Fitting a minibinder to a Y3-like protein from Mycena

How do you grip a surface where charged side chains, greasy patches and exposed backbone lie side by side? Each needs a different partner, and any polar group we cover must be repaid for the water it loses. That is the problem posed by our target, a glycan binding protein Y3-like domain-containing protein from Mycena. All structures and outcomes here are model predictions, and experiments might show something different.

The target: MITFRGLLSTVVLSMFISPSLGQSVNLSCATGLSGDCSDLITGFCQSIQGVTIGQLNTVSQCFNRVNGTKCDLTAWNQNTAVAPPETACETALRTVSALCPSGGEASVAGTTFQFFIDPNAGACGLPPGT

The starting 93-residue binder: VRNFAFIYKLLRRFMRHLIRQGLDIPPELQRRVERLLAALEAEAADDDDDDGSSSYIFRFNFRELRAALEAGDWEGVLRWIERLRRRFLRRRQ

The predicted pose of the binder on its target:
Amino acid sequence: MITFRGLLSTVVLSMFISPSLGQSVNLSCATGLSGDCSDLITGFCQSIQGVTIGQLNTVSQCFNRVNGTKCDLTAWNQNTAVAPPETACETALRTVSALCPSGGEASVAGTTFQFFIDPNAGACGLPPGT
Amino acid sequence: VRNFAFIYKLLRRFMRHLIRQGLDIPPELQRRVERLLAALEAEAADDDDDDGSSSYIFRFNFRELRAALEAGDWEGVLRWIERLRRRFLRRRQ
Repeated sequence: MITFRGLLSTVVLSMFISPSLGQSVNLSCATGLSGDCSDLITGFCQSIQGVTIGQLNTVSQCFNRVNGTKCDLTAWNQNTAVAPPETACETALRTVSALCPSGGEASVAGTTFQFFIDPNAGACGLPPGT
Repeated sequence: VRNFAFIYKLLRRFMRHLIRQGLDIPPELQRRVERLLAALEAEAADDDDDDGSSSYIFRFNFRELRAALEAGDWEGVLRWIERLRRRFLRRRQ
């Protein structure tokens, strides 16, 4: 007769899944509103691949969803002005989307970028001013 | 007022990365920023909106925020945050 705490074992196994998806990727999940922004990743990453982003600058894109929410995707450059590698953008954001129901951020080792993908309340509204 | 969740997440991540990079933020300034982040987080669930617009791309520059943090300039941090927030408010008229 074996009385294992199956619930605790399942939780521990779920936590171990993160290392296998986090190979050269640093990940941090957000909390709060859940949502799926994964269908927007390729379009975002392609739209910014030729855009030089300065040190400590971001480029963000907002996408309305049909359920009265939105998705905010961001590329943040921590170093010398450069365009974000499309493959790093894809890898980072797909890792977040696969592991983080409420979005989050990730980076790929060897790049200067952090990428964010977040489901958020409300609509995009008008583009922000300068 | 608009985009509290976006603003909160952006600031929290920026602050975390600066600290990890070794930026020496005066403890009083760090506590004030943490209280501001908590207030923004409390507002995030109540973000208001108009009918949606098309997707758009926009840019932010964090060099001034970093400089204010390094200098211990709380008023500079507040001005930067308010400038960020007001960019989303201008289009509601």

The binder lays its first helix across a sheet of the target, pairs a short strand with that sheet's edge, and runs a loop beside the target's tail. Each round makes mutations in the baseline, the best binder so far.

We begin with Phe60Ile and Asn61Asp, upon which the complex is predicted to form far more readily. Both sit in the binder's strand. Ile60 keeps the backbone hydrogen bonds to the target's Thr58, while Asp61 adds a hydrogen bond to the target's Asn57. That bond may help, as may isoleucine's preference for strands, but we cannot divide the credit. This becomes the baseline.

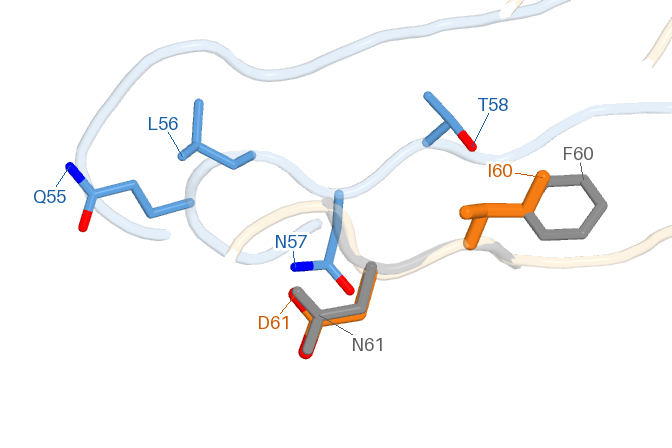
Phe60Ile and Asn61Asp near the target's Asn57 and Thr58, with old side chains gray, new ones orange and target residues blue. Throughout, dashed lines are the polar contacts of just the one model drawn; a bond that most other predictions lack is treated as absent in the text.

If we apply Arg16Lys and Arg92Lys, predicted binding stays flat. In the first helix, lysine preserves arginine's salt bridge to the target's Glu105, and neither residue at loop position 92 makes steady contact. The baseline stands.

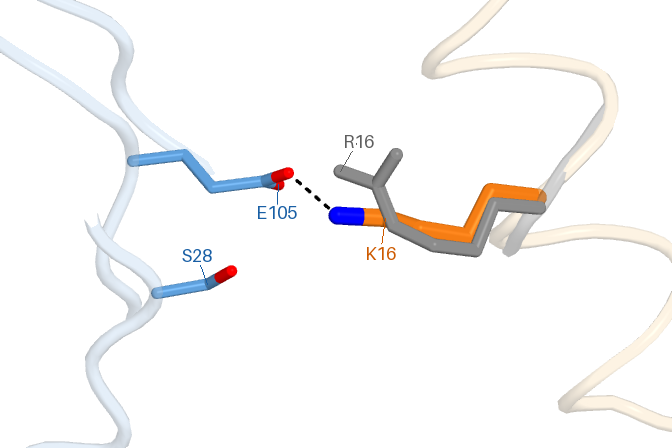
Arg16Lys with the target's Ser28 and Glu105.

With Ser53Ala and Ser54Ala introduced, computed affinity holds steady. These loop residues hydrogen-bond to the target's Asn64 and Gly125 through their backbone, which alanine supplies equally well. We keep the serines.

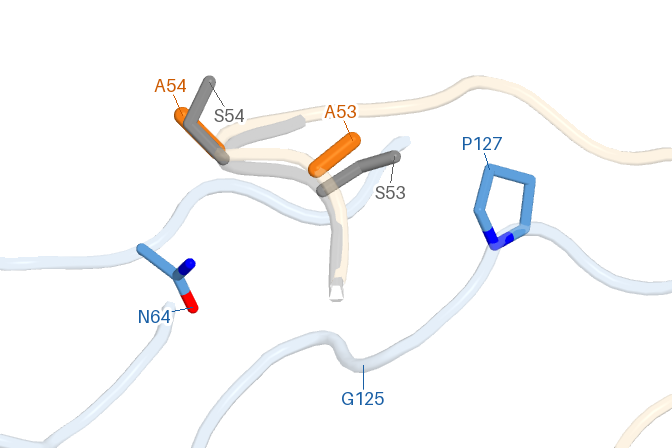
Ser53Ala and Ser54Ala with the target's Asn64, Gly125 and Pro127.

Arg2Ser, Phe6Tyr and Ser53Pro together leave the modelled hold tighter. Arg2 only grazed the target's Ala123, whereas Ser2 bonds through its backbone to the target's Lys70. In the first helix, Tyr6 still rests on the target's Asp72 and adds a hydrogen bond to its Thr74. Pro53 gives up the bond to the target's Gly125 but may stiffen the loop. All three enter the baseline.

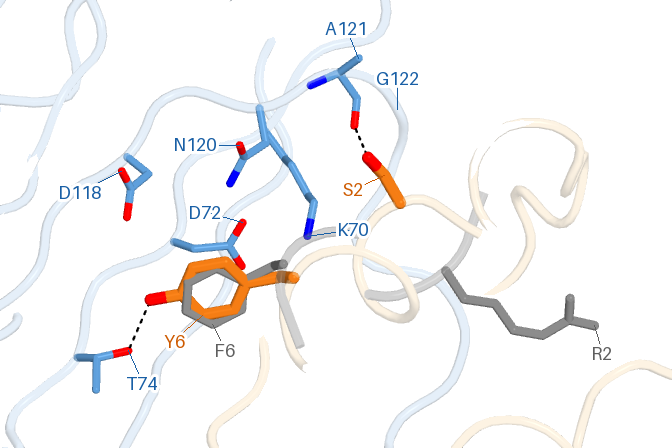
Phe6Tyr and Arg2Ser with target residues including Lys70, Asp72 and Thr74.

Next come Ser55Thr, Ile57Thr and Arg87Ile, and the result is a looser predicted binder. In the loop, the hydrogen bond to the target's Gln61 passes from position 55 to 57. In the binder's last helix, Ile87 keeps the backbone pairing with the target's Gly129 but cannot replace arginine's side-chain bond to it. That loss may contribute, and we drop the set.

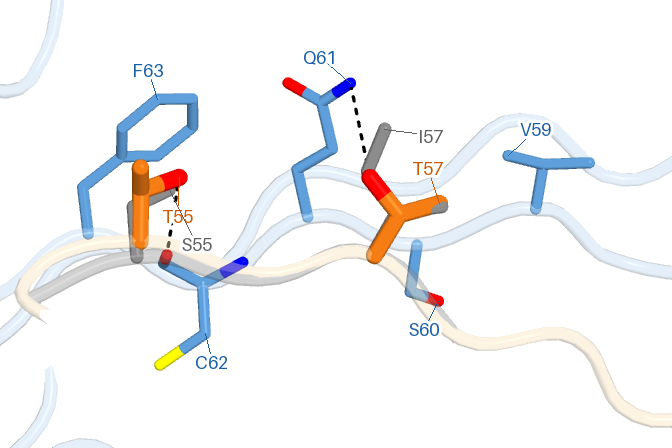
Ser55Thr and Ile57Thr beside the target's Val59 through Phe63.

The variant with His17Asn and Ser54Glu probably binds as strongly as the baseline. Asn17, in the first helix, retains histidine's contact with the target's Trp76 and hydrogen bond to its Glu105, though it no longer reaches Gln114 there. Glu54 keeps the backbone bond to the target's Asn64. Neither is adopted.

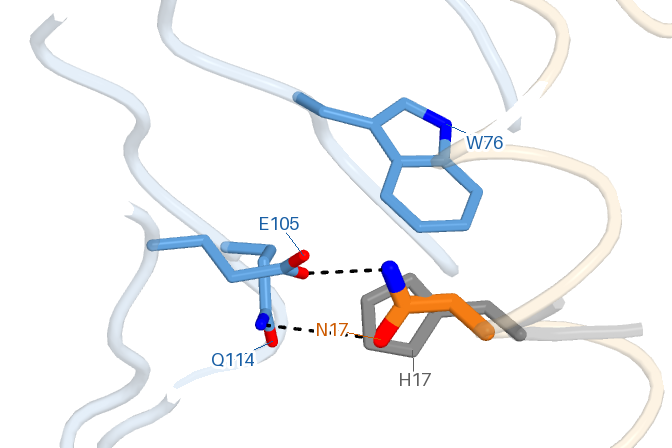
His17Asn with the target's Trp76, Glu105 and Gln114.

Upon Pro53Arg and Phe88His, the modelled complex forms less readily. Arg53 shifts from the target's Pro127 to its Cys124 and Leu126. In the last helix, Phe88 lay against the target's Pro128, and the more polar histidine makes no steady contact. Losing that nonpolar contact or the loop's stiffness could explain the decline. The baseline stays.

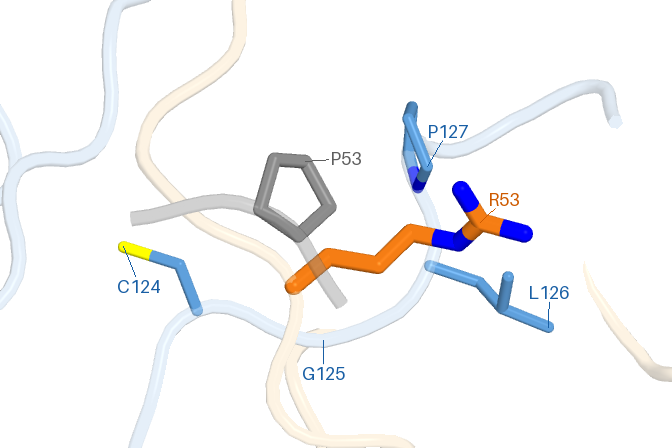
Pro53Arg beside the target's Cys124 through Pro127.

If Val1Ala and Leu10Lys go in, predicted binding drops sharply. Leu10, in the first helix, lay on the target's Thr74 and Phe116. Lys10 instead meets the target's Trp76, Glu105 and Gln114, forming a salt bridge with the glutamate. The previously free tip bonds through Ala1's backbone to the target's Asp118 and Asn120, while the binder's Tyr6 loses its hold on the target's Asp72 and Thr74. The helix seems displaced, plausibly because a charge suits leucine's site poorly. We discard both.

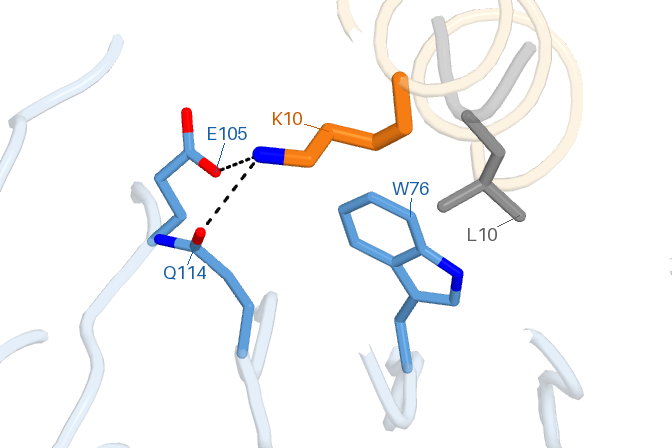
Leu10Lys with the target's Trp76, Glu105 and Gln114, the old binder laid onto the new pose.

With His17Lys, Tyr56Trp and Arg87Leu, computed affinity falls. Lys17 turns the hydrogen bond with the target's Glu105 into a salt bridge. Trp56, in the loop, covers the same stretch of tail as tyrosine, but bonds to the target's Gly125 instead of Cys124, and the binder's neighboring Ser55 loses its hydrogen bonds. Leu87 lacks arginine's side-chain bond to the target's Gly129. Both replacements of Arg87 have accompanied a decline, though neither came alone. Nothing carries forward.

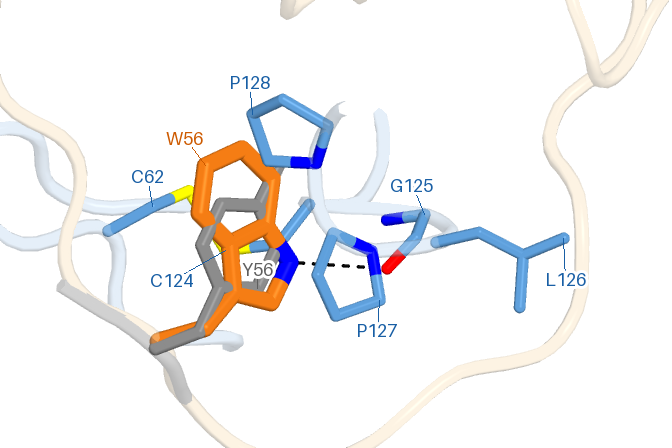
Tyr56Trp with the target's Cys62 and Cys124 through Pro128.

Val1Ile and Tyr56His leave the predicted hold as it was. Position 1 stays free. His56 keeps the backbone pairing with the target's Cys62, but loses the hydrogen bond to its Cys124 and the contacts with its Leu126 and Pro128. Those tyrosine contacts appear dispensable. The baseline is unchanged.

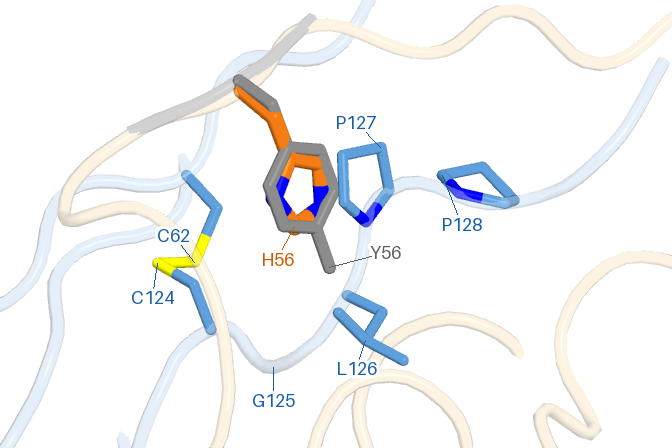
Tyr56His with the target's Cys62 and Cys124 through Pro128.

Now we evaluate His17Arg, Phe58Tyr and Arg90Glu, and get a binder predicted to be as tight as the baseline. Arg17 gains a salt bridge to the target's Glu105 and a hydrogen bond to its Gln114, but the binder's Arg16 loses its own bridge, so the charges may simply trade places. In the strand, Tyr58 lies on the target's Ser60 and Pro128 as phenylalanine did. Loop position 90 loses only a glancing contact. We adopt none.

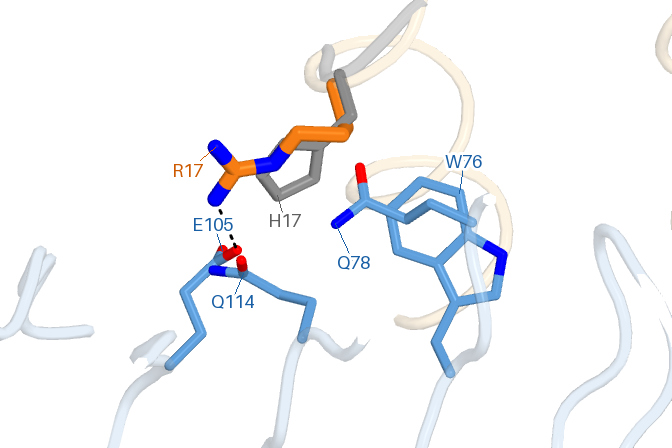
His17Arg with the target's Trp76, Gln78, Glu105 and Gln114.

The Ser54Thr and Ser55Gln variant probably binds just as strongly. Thr54 keeps the backbone bond to the target's Asn64. Gln55 still engages the target's Gln61 and Phe63, though it loses the bond to Cys62 beside them. This stretch of loop seems tolerant, and the serines remain.

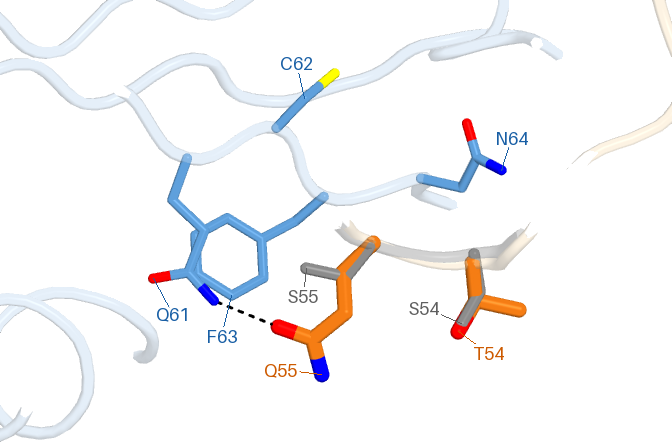
Ser55Gln and Ser54Thr beside the target's Gln61 through Asn64.

Upon Arg16Lys and Phe62Tyr, the complex is expected to form as readily as before. Lys16 again bridges to the target's Glu105. Just past the binder's strand, Tyr62 keeps phenylalanine's contacts with the target's Leu56 and Thr58 and adds a hydrogen bond to that threonine. The binder's Ile60 loses one to the same residue, perhaps cancelling the gain. The baseline holds.

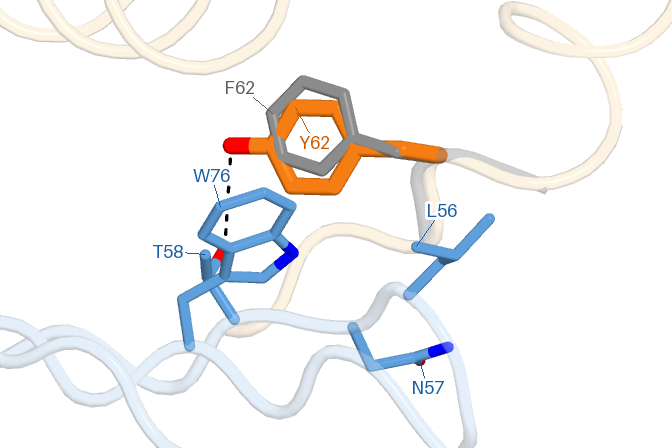
Phe62Tyr with the target's Leu56, Asn57, Thr58 and Trp76.

If we make Arg59Lys and Asp61Glu, predicted binding goes down steeply. In the baseline's strand, Arg59 rests on the target's Val59 and Asp61 bonds to its Asn57. The variant cannot be placed reliably, so there are no new contacts to interpret. Both mutations conserve charge, which suggests that shape or reach matters in at least one place. We reject them.

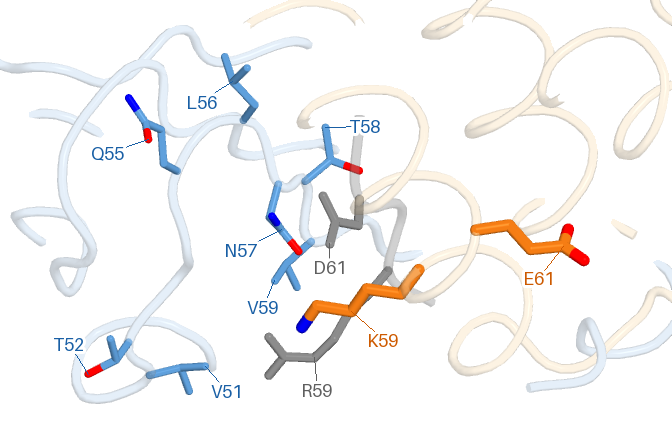
Arg59Lys and Asp61Glu near the target's Asn57 and Val59, the variant laid onto the earlier design's pose.

With Phe14Ile and Tyr56Asp introduced, computed affinity rises. In the first helix, Ile14 still touches the target's Trp76, and the binder's Leu18 now joins it. Asp56 abandons tyrosine's contacts with the target's Cys62 and tail, merely brushing its Ser60 and Gln61. Meanwhile, the binder's Asp50 pairs backbones with the target's Leu126. The gain may come from repacking around the tryptophan, from the rearranged loop, or from both. This is our new baseline.

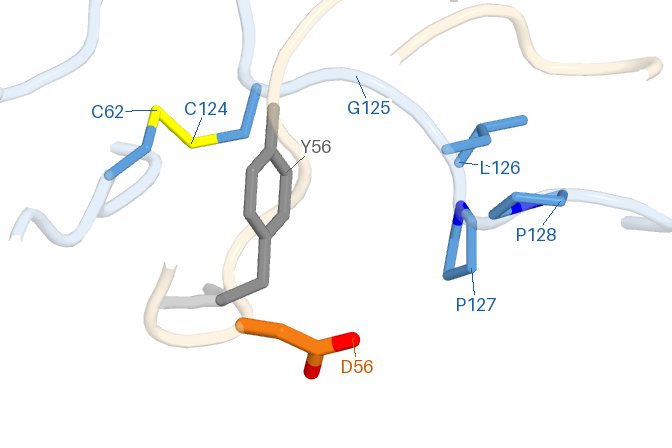
Tyr56Asp with the target's Cys62 and Cys124 through Pro128.

Val1Ala, Asp50Val and Arg92Val leave the modelled hold far looser. In the current baseline, these loop residues touch the target's Ala121, Leu126 and Pro128, respectively. Now positions 1 and 92 lose steady contact, and Val50 only skims the tail, without the backbone pairing. The binder's Pro53 and Ser54 also lose tail contacts, suggesting that the loop peels away. We keep the baseline.

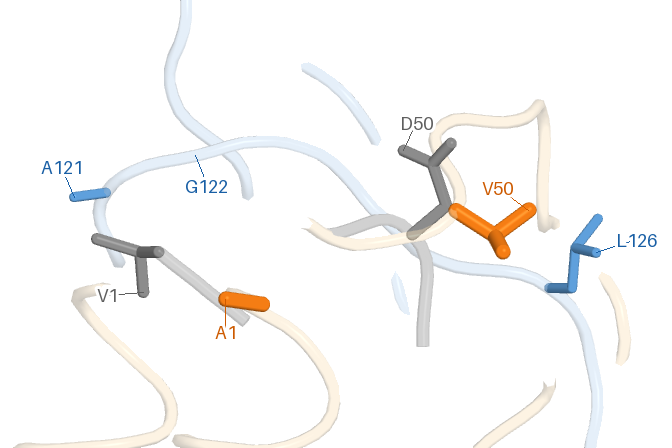
Asp50Val and Val1Ala with the target's Ala121, Gly122 and Leu126.

We turn to Leu10Lys, Pro53Asn and Arg66Glu, which give a much looser predicted binder. No trustworthy pose emerges. Besides Leu10, we have replaced Pro53, which paired with the target's Gly125, and the helical Arg66, which lay on its Leu56. Lysine at position 10 has now accompanied two large losses, making it a strong suspect, though it is never tested alone. The set is dropped.

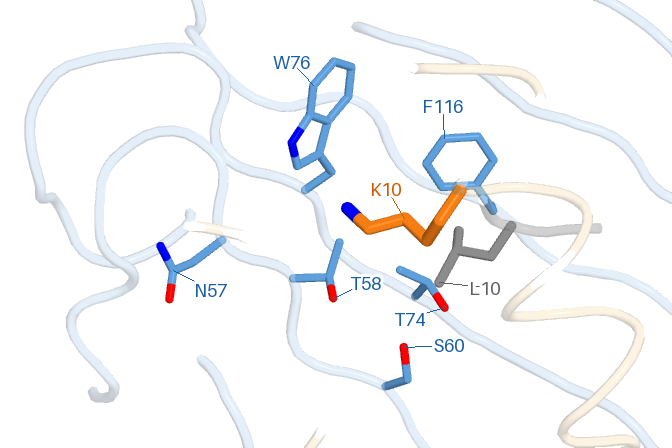
Leu10Lys near the target's Thr74, Trp76 and Phe116, the variant laid onto the earlier design's pose.

The variant with Tyr6Phe and Arg92Lys probably binds as strongly as the baseline. Phe6 loses the hydrogen bond to the target's Thr74, but stays on its Asp72 and touches its Ser60. Lys92 lets go of the target's Pro128. Neither the hydroxyl nor that contact seems essential here, and the baseline stays.

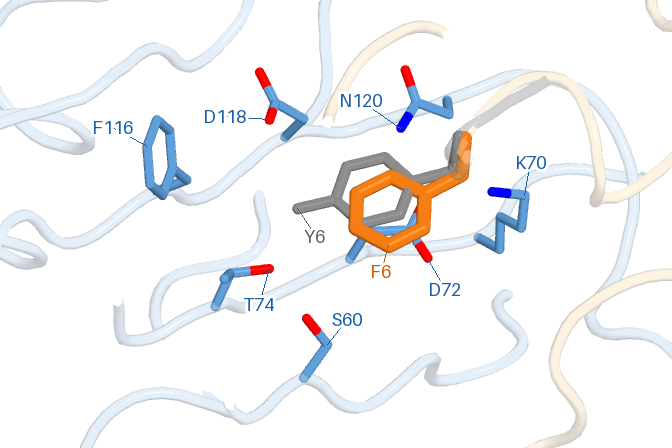
Tyr6Phe with target residues including Ser60, Asp72 and Thr74.

Upon Tyr6Phe and Ile60Ala, the complex is predicted to form less readily. Phe6 behaves as in the previous round, where it was tolerated, so suspicion falls on Ala60. Its backbone bonds to the target's Thr58 survive, so its own contacts do not explain the loss. Alanine may support the strand less well, and the binder's Arg90 does lose its bonds to the target's Gly129 and Thr130. We keep Tyr6 and Ile60.

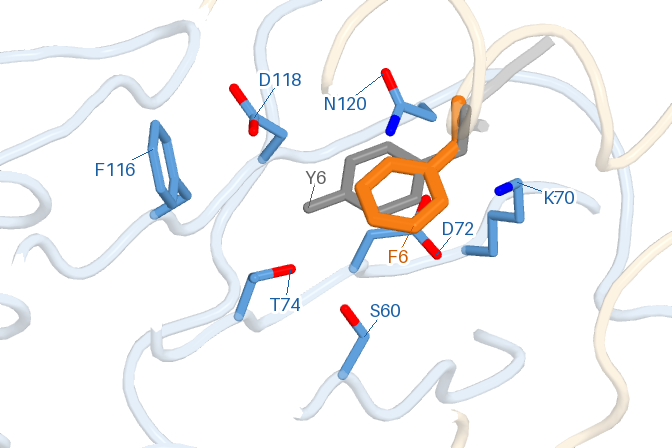
Tyr6Phe with target residues including Ser60, Asp72 and Phe116.

The best design overall carries Arg2Ser, Phe6Tyr, Phe14Ile, Ser53Pro, Tyr56Asp, Phe60Ile and Asn61Asp. It is predicted to bind far better than the start, with a confidently modelled interface.

Its sequence: VSNFAYIYKLLRRIMRHLIRQGLDIPPELQRRVERLLAALEAEAADDDDDDGPSSDIFRIDFRELRAALEAGDWEGVLRWIERLRRRFLRRRQ

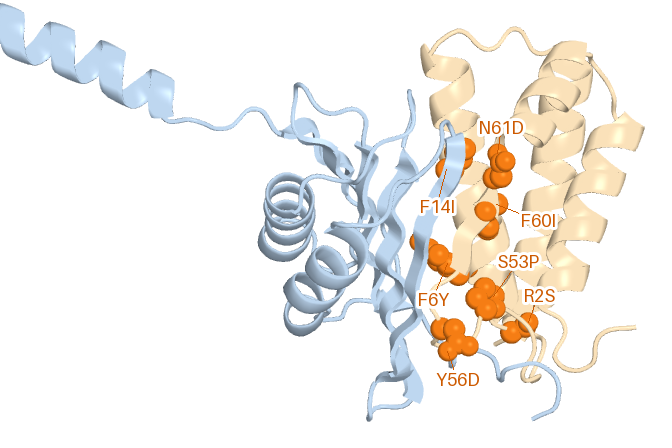
The final complex, target pale blue and binder pale orange, with side chains that differ from the start as orange spheres.

So what does this target want? The predictions favor a binder strand that pairs with the target's edge from Leu56 to Ser60, with aromatic rings at binder positions 58 and 62, Arg59, a branched isoleucine at 60, and a short aspartate at 61 facing the target's Asn57.

Along the first helix, they favor an aromatic ring at 6, leucine at 10 against the target's Phe116, and nonpolar residues at 14 and 18 around its Trp76. The binder's Lys9 and Arg13 supply positive charge for the target's Asp118 and Glu105, while position 17 accepts several polar side chains. In the loop, the favored arrangement pairs Asp50 and Pro53 with the backbone of the target's tail, and needs no large ring at 56.

The predictions argue against a charge at 10, alanine at 60, changing 59 and 61 together, and loosening the loop from the tail. They also counsel care with Arg87 and Phe88. Since mutations always came in groups, these preferences remain inferences.